# Interface mutations in a minibinder against elongation factor Ts

Target, elongation factor Ts from Mycoplasmatota: MDKMALIKELRERTAAGMSDCKKALEVSNWDVEEAISFLKKNGKIKAASKANRISADGLLVEAGNNERAVLVELNCETDFVAHGEEFVALANTVAQTIVANFELVKENGAEAALALKLANSEEILADAISSYSAKCGEKIELRRFVLIDAGTNQSVSTFVHINGKIGAIMLTEGSDAEAARNVAMHLSAMNPEYIFAEDIPGSVLEKFASEFKEPAGFSDKPEKIQETIRKGFVDKKISEVTLLSQKLIMDESKTVQQYLKELKLRLIKAIRFGLGEGIEKKETDFAAEVAEQMSKSM

Starting minibinder, 77 residues: MVRIVELDNGKRYRLIKRKNKEGEVFLFVLPADSSKVSPLLDFFSDDPNEIDLDELDAFLESQGVDDELREEILAFA

Co-folded model of the target and the binder:
């Protein structure tokens, strides 16, 4: 076996220095896969140097069924990697592994997910991510996921657009899975600020009220009429930002709420992901919340 | 924007183009006569103004869309 060819192969696959690659192969009896494992331990140092990179590209994926499902965002740095067959396969493996271990992940969160063994393998999810990160030369991150399971007379529905950039996961009462998926598609596409009117914070409602501009002759009207006019303005603002009051993207003759009611569905919970949204917010929770509030007030 | 198209074989489709608050454009293809609103095809453009016709054309080809329907969709977009 040509030792220089193995050193070049290891360097090409790991981006490690030639001296480090030679050392890893020597320790690993010139087995490339064993040498990669050795460099993974050192690659923890190299992975740490990647920690400050911004990875806002990637893919949204889903896994599961109408009884339980997951929506996952796996990030990378470039569109080229995001569309690569290996990255796509990795993202789907992540989602399938999480949903196969639903209860453990639901109870224990992201660190438990990263510690899961892949099917028919001793490799854990964190190592699969790190291994591909080293191979492609980009920071790869399991950024977030949502798990939802259904109770009695409930169903889980997901939608992820074929480009992997937008998606949603929903819990509904009722059995019309096709209709629920159509609402998930609408949610992904239209990106309403709120799901339910009750979700609107009081501060936002106060902002809506402050945007009211008195029409001519307003102050001459009876107080009850003034109150009705103010309420109508605020109610219109509420309807403009709420999923259930939006007109269905596929059929504007009805609202999302009317569509759900016609098909005997009730929306319980819905969550939308947009690829890369809120990246800076995740790094500093308080600062991210302030920035989000400021961008919404614009 | 909605357009109903009828192909030479008598099949009818409803073509729908929508824009969200970010300016992103969605195009849907549905059967014209269906009371169900499930799309046969959906296309999303993250460009804020117009659908990229070359990108749409490549997508339609990848989905095996009939040439006549493909031409109608491209003309609508």

The target's site has a hydrophobic centre, formed by helical Met185, Ala189 and Met190 and loop residues Ile249 and Met250. Glu178, Asn182 and Tyr259 offer polar partners, and the stretch from Phe159 to Ile166 provides a further surface of strand and loop.

All structures and outcomes described here are computational predictions, and none has been measured in an assay. Each variant is built on and compared with the template, the best design so far, which is initially the starting minibinder.

## E22M/L30W

The E22M/L30W variant ranks far worse than the template. Binder loop residue Glu22 hydrogen-bonds to target Asn191, which methionine only grazes. In the binder's third strand, tryptophan lies against target Met185 and Met250, where leucine made little contact. The binder shifts, and its Lys21 also loses a bond to Asn191. Crowding by the indole or the lost polar contacts could be responsible, but the mutations are not tested separately.

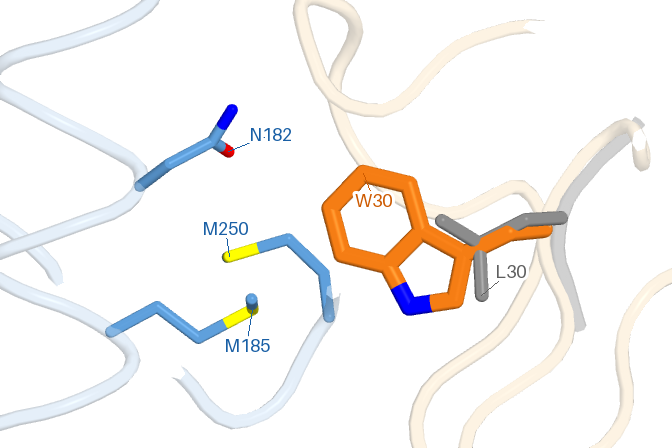
L30W beside target Asn182, Met185 and Met250, with the old side chain gray, the new one orange and target residues blue. Throughout, dashed lines are the polar contacts of just the one model drawn; the description keeps to bonds found in a majority of the models.

## R14Y/S38G

With R14Y/S38G, the design is far less likely to bind, by the model. Binder Arg14, in the second strand, only brushes target Met250, whereas loop residue Ser38 hydrogen-bonds to target Glu178 and Asn182. The variant cannot be placed reliably, so its contacts are unknown. Losing the serine hydroxyl and loosening the loop is a plausible cause, though the tyrosine may contribute.

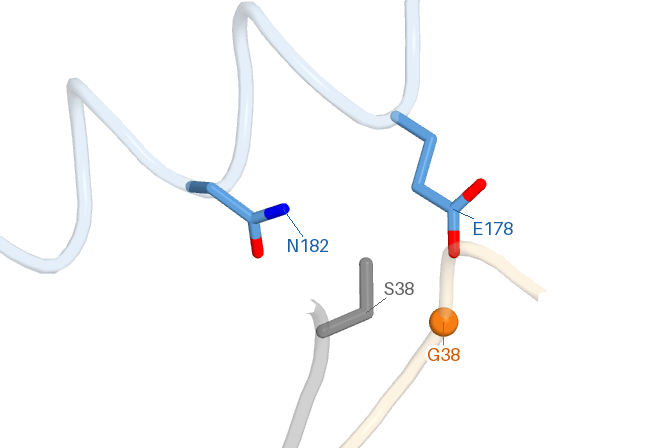
S38G near target Glu178 and Asn182, with the variant laid onto the template's pose.

## K36T/V37G

The paired loop mutations K36T/V37G rank worse. Binder Lys36 gives up a salt bridge to target Glu178, and Val37 its packing against target Leu248, Met250, Asp251 and Tyr259. Both replacements bond through their backbones to target Asn182, and threonine also engages target Tyr259 and Leu263. These gains apparently do not repay the lost charge and hydrophobic cover.

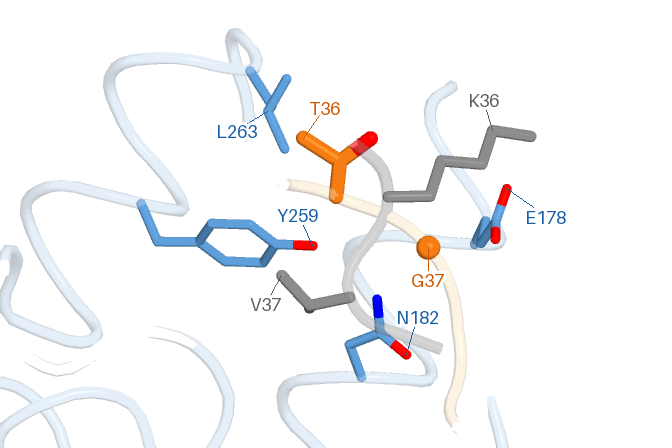
K36T/V37G with target Glu178, Asn182, Tyr259 and Leu263, the old binder laid onto the new pose.

## F59Y

F59Y ranks about level with the template. At this position in the binder's first helix, either aromatic ring rests on target Ile162, and the added hydroxyl finds no evident partner. The starting design remains the template.

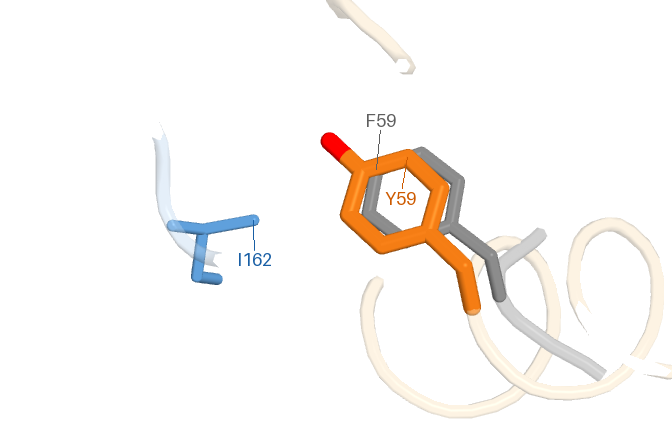
F59Y beside target Ile162.

## V37L/P48L

V37L/P48L ranks better and becomes the template. Both positions lie in binder loops. Leu37 keeps valine's contacts with target Asp251 and Tyr259, though here not those with Leu248 and Met250. Leu48 reaches target Lys46, where proline had no consistent partner. Elsewhere, binder Lys21 and Lys36 gain packing on target Glu193 and Glu178, respectively, while binder Phe59 eases off target Ile162. The leucines' reach may help, but neither can be credited alone.

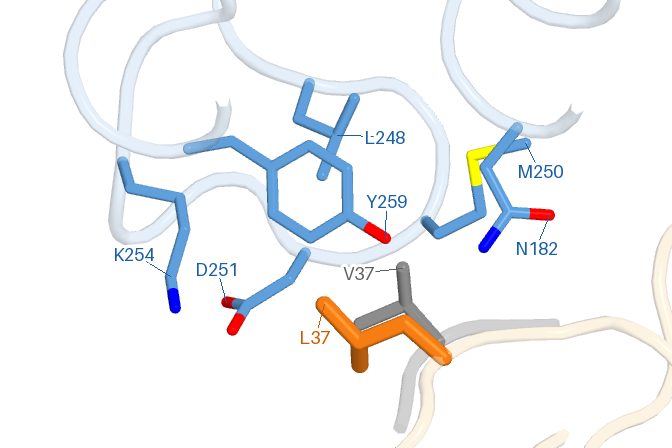
V37L among target residues including Leu248, Met250, Asp251 and Tyr259, the old binder laid onto the new pose.

## F59Y/A75L

Adding F59Y/A75L makes binding less likely, by the model. Binder Tyr59 restores packing on target Ile162. In the binder's second helix, Ala75 had no lasting contact, whereas leucine meets target Lys3 and Met4 and makes a backbone hydrogen bond to target Lys22. The pose shifts, adding a salt bridge from binder Glu50 to target Lys23 but undoing the packing recently gained by binder Lys21 and Lys36. The new contacts may come at the expense of fit at the main site.

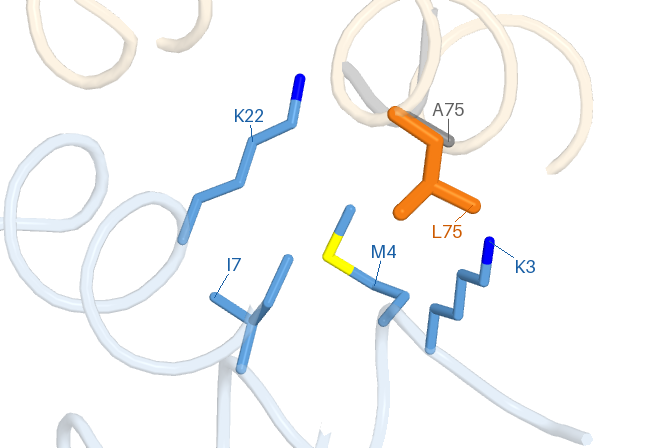
A75L with target Lys3, Met4, Ile7 and Lys22, the old binder laid onto the new pose.

## D46E

The ranking is essentially unchanged by D46E, which is not kept. Binder loop residue Asp46 forms a salt bridge with target Lys165, while the longer glutamate holds no stable contact. This suggests that the ion pair contributes little.

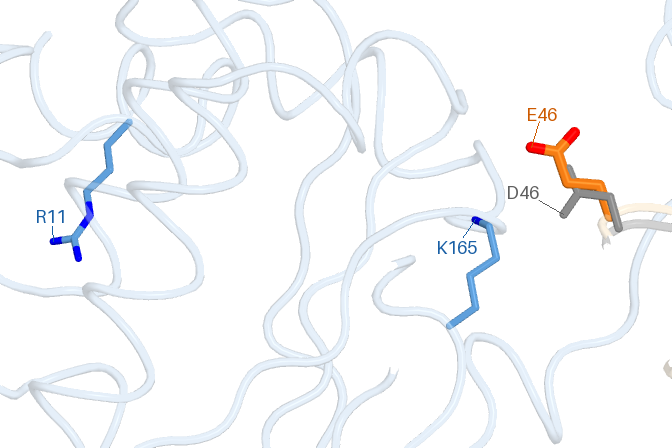
D46E with target Arg11 and Lys165.

## A75L

On its own, A75L ranks worse. Neither alanine nor leucine at this binder helix position keeps contact with the target, yet the pose shifts again. Direct contacts do not explain the result, but A75L could be enough to account for the decline seen with F59Y/A75L.

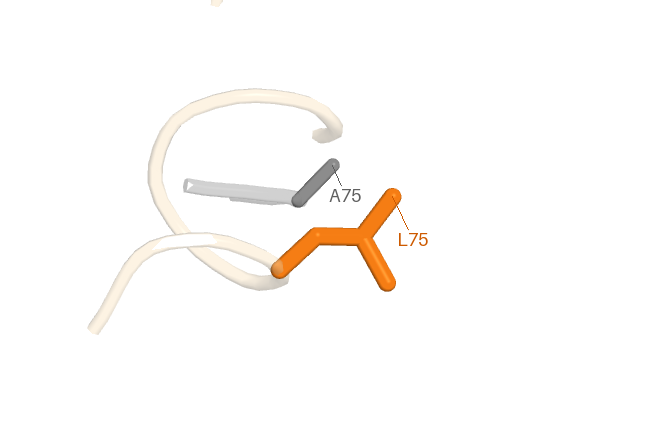
A75L, with no target residue close enough to be drawn.

## N20T/F44Y

N20T/F44Y ranks far worse. In the binder's second strand, Asn20 hydrogen-bonds to the backbone of target Ala189 and lies against Met190; the shorter, branched threonine scarcely reaches either. Neighbouring binder Lys21 loses its contacts with target Asn191 and Glu193. Binder loop residue Tyr44 preserves phenylalanine's contacts with target His161 and Ile166 and adds Asn163. The losses cluster around position 20, although a cost from the tyrosine cannot be excluded.

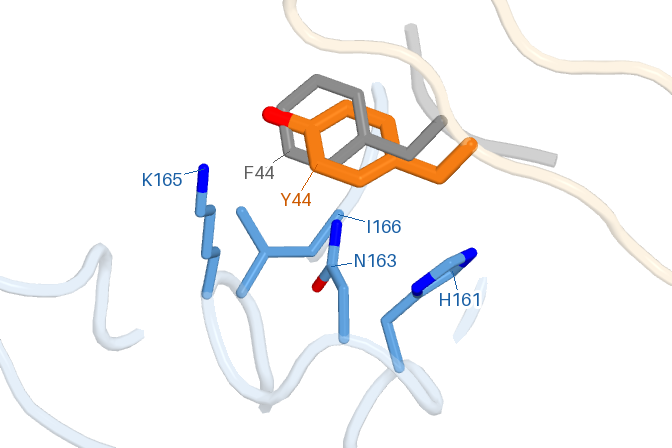
F44Y with target His161, Asn163, Lys165 and Ile166.

## F28S/S38T

By the model, F28S/S38T is far less likely to bind. In the template, Phe28 of the third strand covers target Met185 and Ile249, and binder Ser38 bonds to target Glu178 and Asn182. No dependable pose emerges for the variant. Serine at 28 removes a large hydrophobic surface, while threonine at 38 keeps a hydroxyl but adds a methyl that might crowd its partners. Either could be damaging.

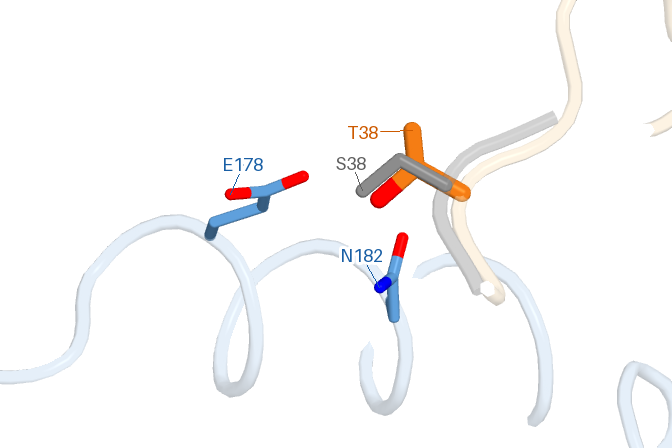
S38T near target Glu178 and Asn182, with the variant laid onto the template's pose.

## D42M

D42M ranks far better and joins V37L/P48L in the template. Asp42, in the binder's fourth strand, sits against target Phe159 and Met185 and bonds through its backbone to target His161. Methionine retains these contacts and adds packing on target His161 and Ala189. The likely benefit is that a flexible, nonpolar side chain fills a hydrophobic patch where a carboxylate is costly to bury.

Binder Lys36, Asp46 and Phe59 also gain packing, while binder Phe28 leaves target Met185 and binder Phe44 loses its backbone bond to target His161.

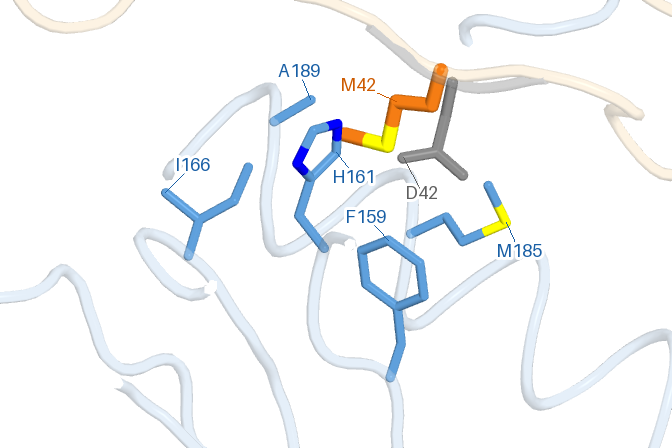
D42M with target Phe159, His161, Ile166, Met185 and Ala189, the old binder laid onto the new pose.

## K19R/N49Q

K19R/N49Q ranks about the same and is not carried forward. At binder strand position 19, lysine and arginine both merely skim target Met190, and neither amide at loop position 49 has a regular partner. Conservative mutations at such peripheral sites seem to matter little.

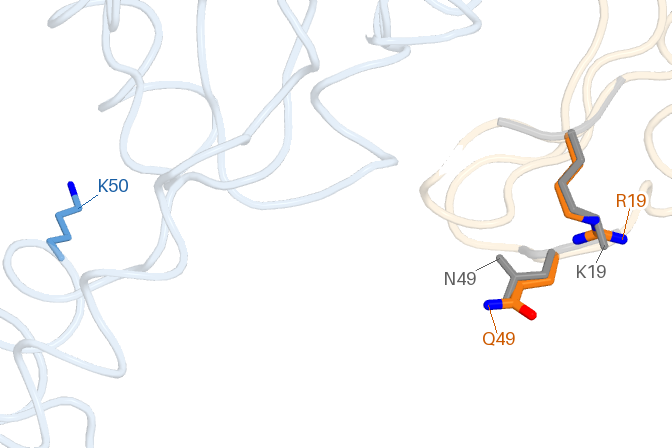
K19R/N49Q with target Lys50.

## K21V/Q63L

With K21V/Q63L, binding is about as likely as before, by the model, and the template stays. Binder Lys21 has no persistent contact in this template, and valine only grazes target Met190 and Asn191. In the binder's first helix, leucine drops Gln63's marginal contact with target Ile162. Polar links from binder Arg18, Glu22 and Lys36 to target Ile249, Asn191 and Glu178, respectively, also disappear, suggesting that they are dispensable here.

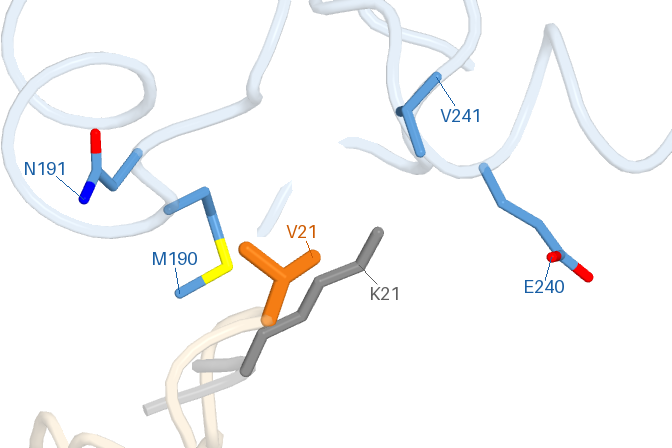
K21V with target Met190, Asn191, Glu240 and Val241.

## N20V

The N20V variant ranks worse. Valine keeps the binder strand against target Met190, but its side chain cannot replace asparagine's hydrogen bond to the backbone of target Ala189. Binder Leu37 also loses packing on target Met250, a contact present in this template. Threonine at 20 likewise lacked the bond, pointing to a need for the amide's reach and polarity.

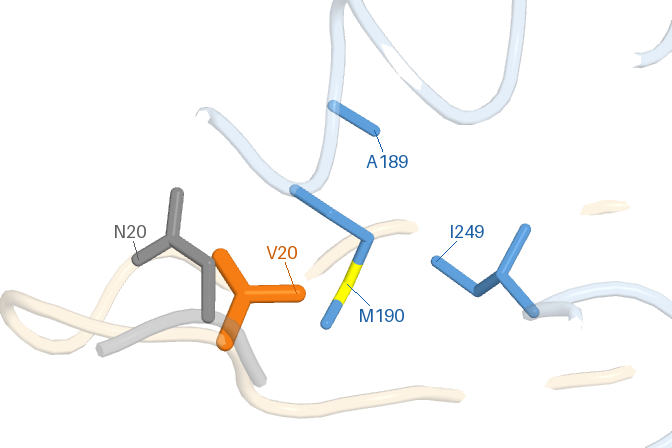
N20V with target Ala189, Met190 and Ile249.

## F43N

F43N leaves the design far less likely to bind, by the model. Binder Phe43, in the fourth strand, hardly contacts target His161, whereas asparagine makes a backbone hydrogen bond to it. Farther away, binder Lys36, Leu37 and Ser38 lose packing on target Asp176, Tyr259 and Glu178, respectively. The ring may support the binder's own fold and so position that loop, though the interface contacts cannot establish this.

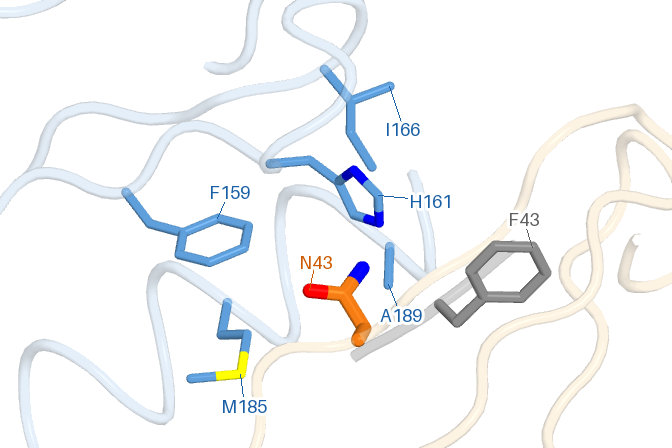
F43N with target Phe159, His161, Ile166, Met185 and Ala189.

## V37L/D42M/P48L

The best design overall carries V37L/D42M/P48L. It ranks far better than the starting minibinder, and its interface is predicted with confidence.

Final sequence: MVRIVELDNGKRYRLIKRKNKEGEVFLFVLPADSSKLSPLLMFFSDDLNEIDLDELDAFLESQGVDDELREEILAFA

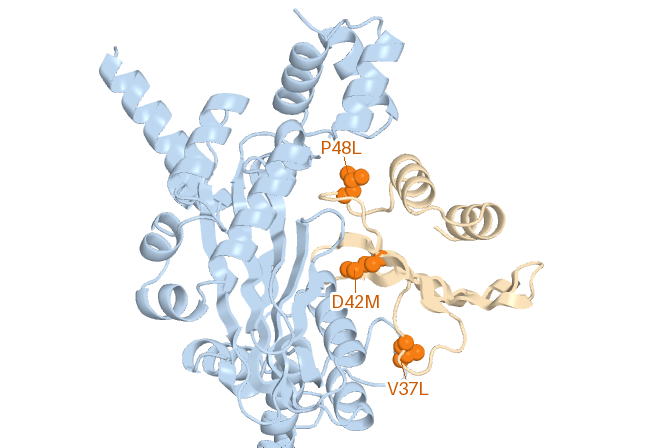
The final complex, with the target pale blue, the binder pale orange and the V37L/D42M/P48L side chains as orange spheres.

## What the predictions favor

The predictions favor nonpolar cover of the target's hydrophobic centre. The clearest case is binder Met42, against target Phe159, His161, Met185 and Ala189. Binder Ile16, Phe26, Phe28 and Pro39 extend that cover, while Phe44 and Phe59 rest on the target's His161 to Ile166 stretch. Leucines at binder positions 37 and 48 are favored as a pair, although only Leu37 appears in the final interface.

Around this centre, the model prefers precisely placed polar side chains: binder Asn20 for the backbone of target Ala189 and, judging only from paired mutations, Ser38 for target Glu178 and Asn182. The salt bridge to target Lys165 appears less important.

The predictions argue against aspartate at binder position 42, short branched residues at 20, leucine at 75 and trading the ring of Phe43 for an amide. Serine at 28, tryptophan at 30 and glycine at 37 or 38 are also suspect, though none is tested alone. Added contacts that come with a displaced binder are not favored.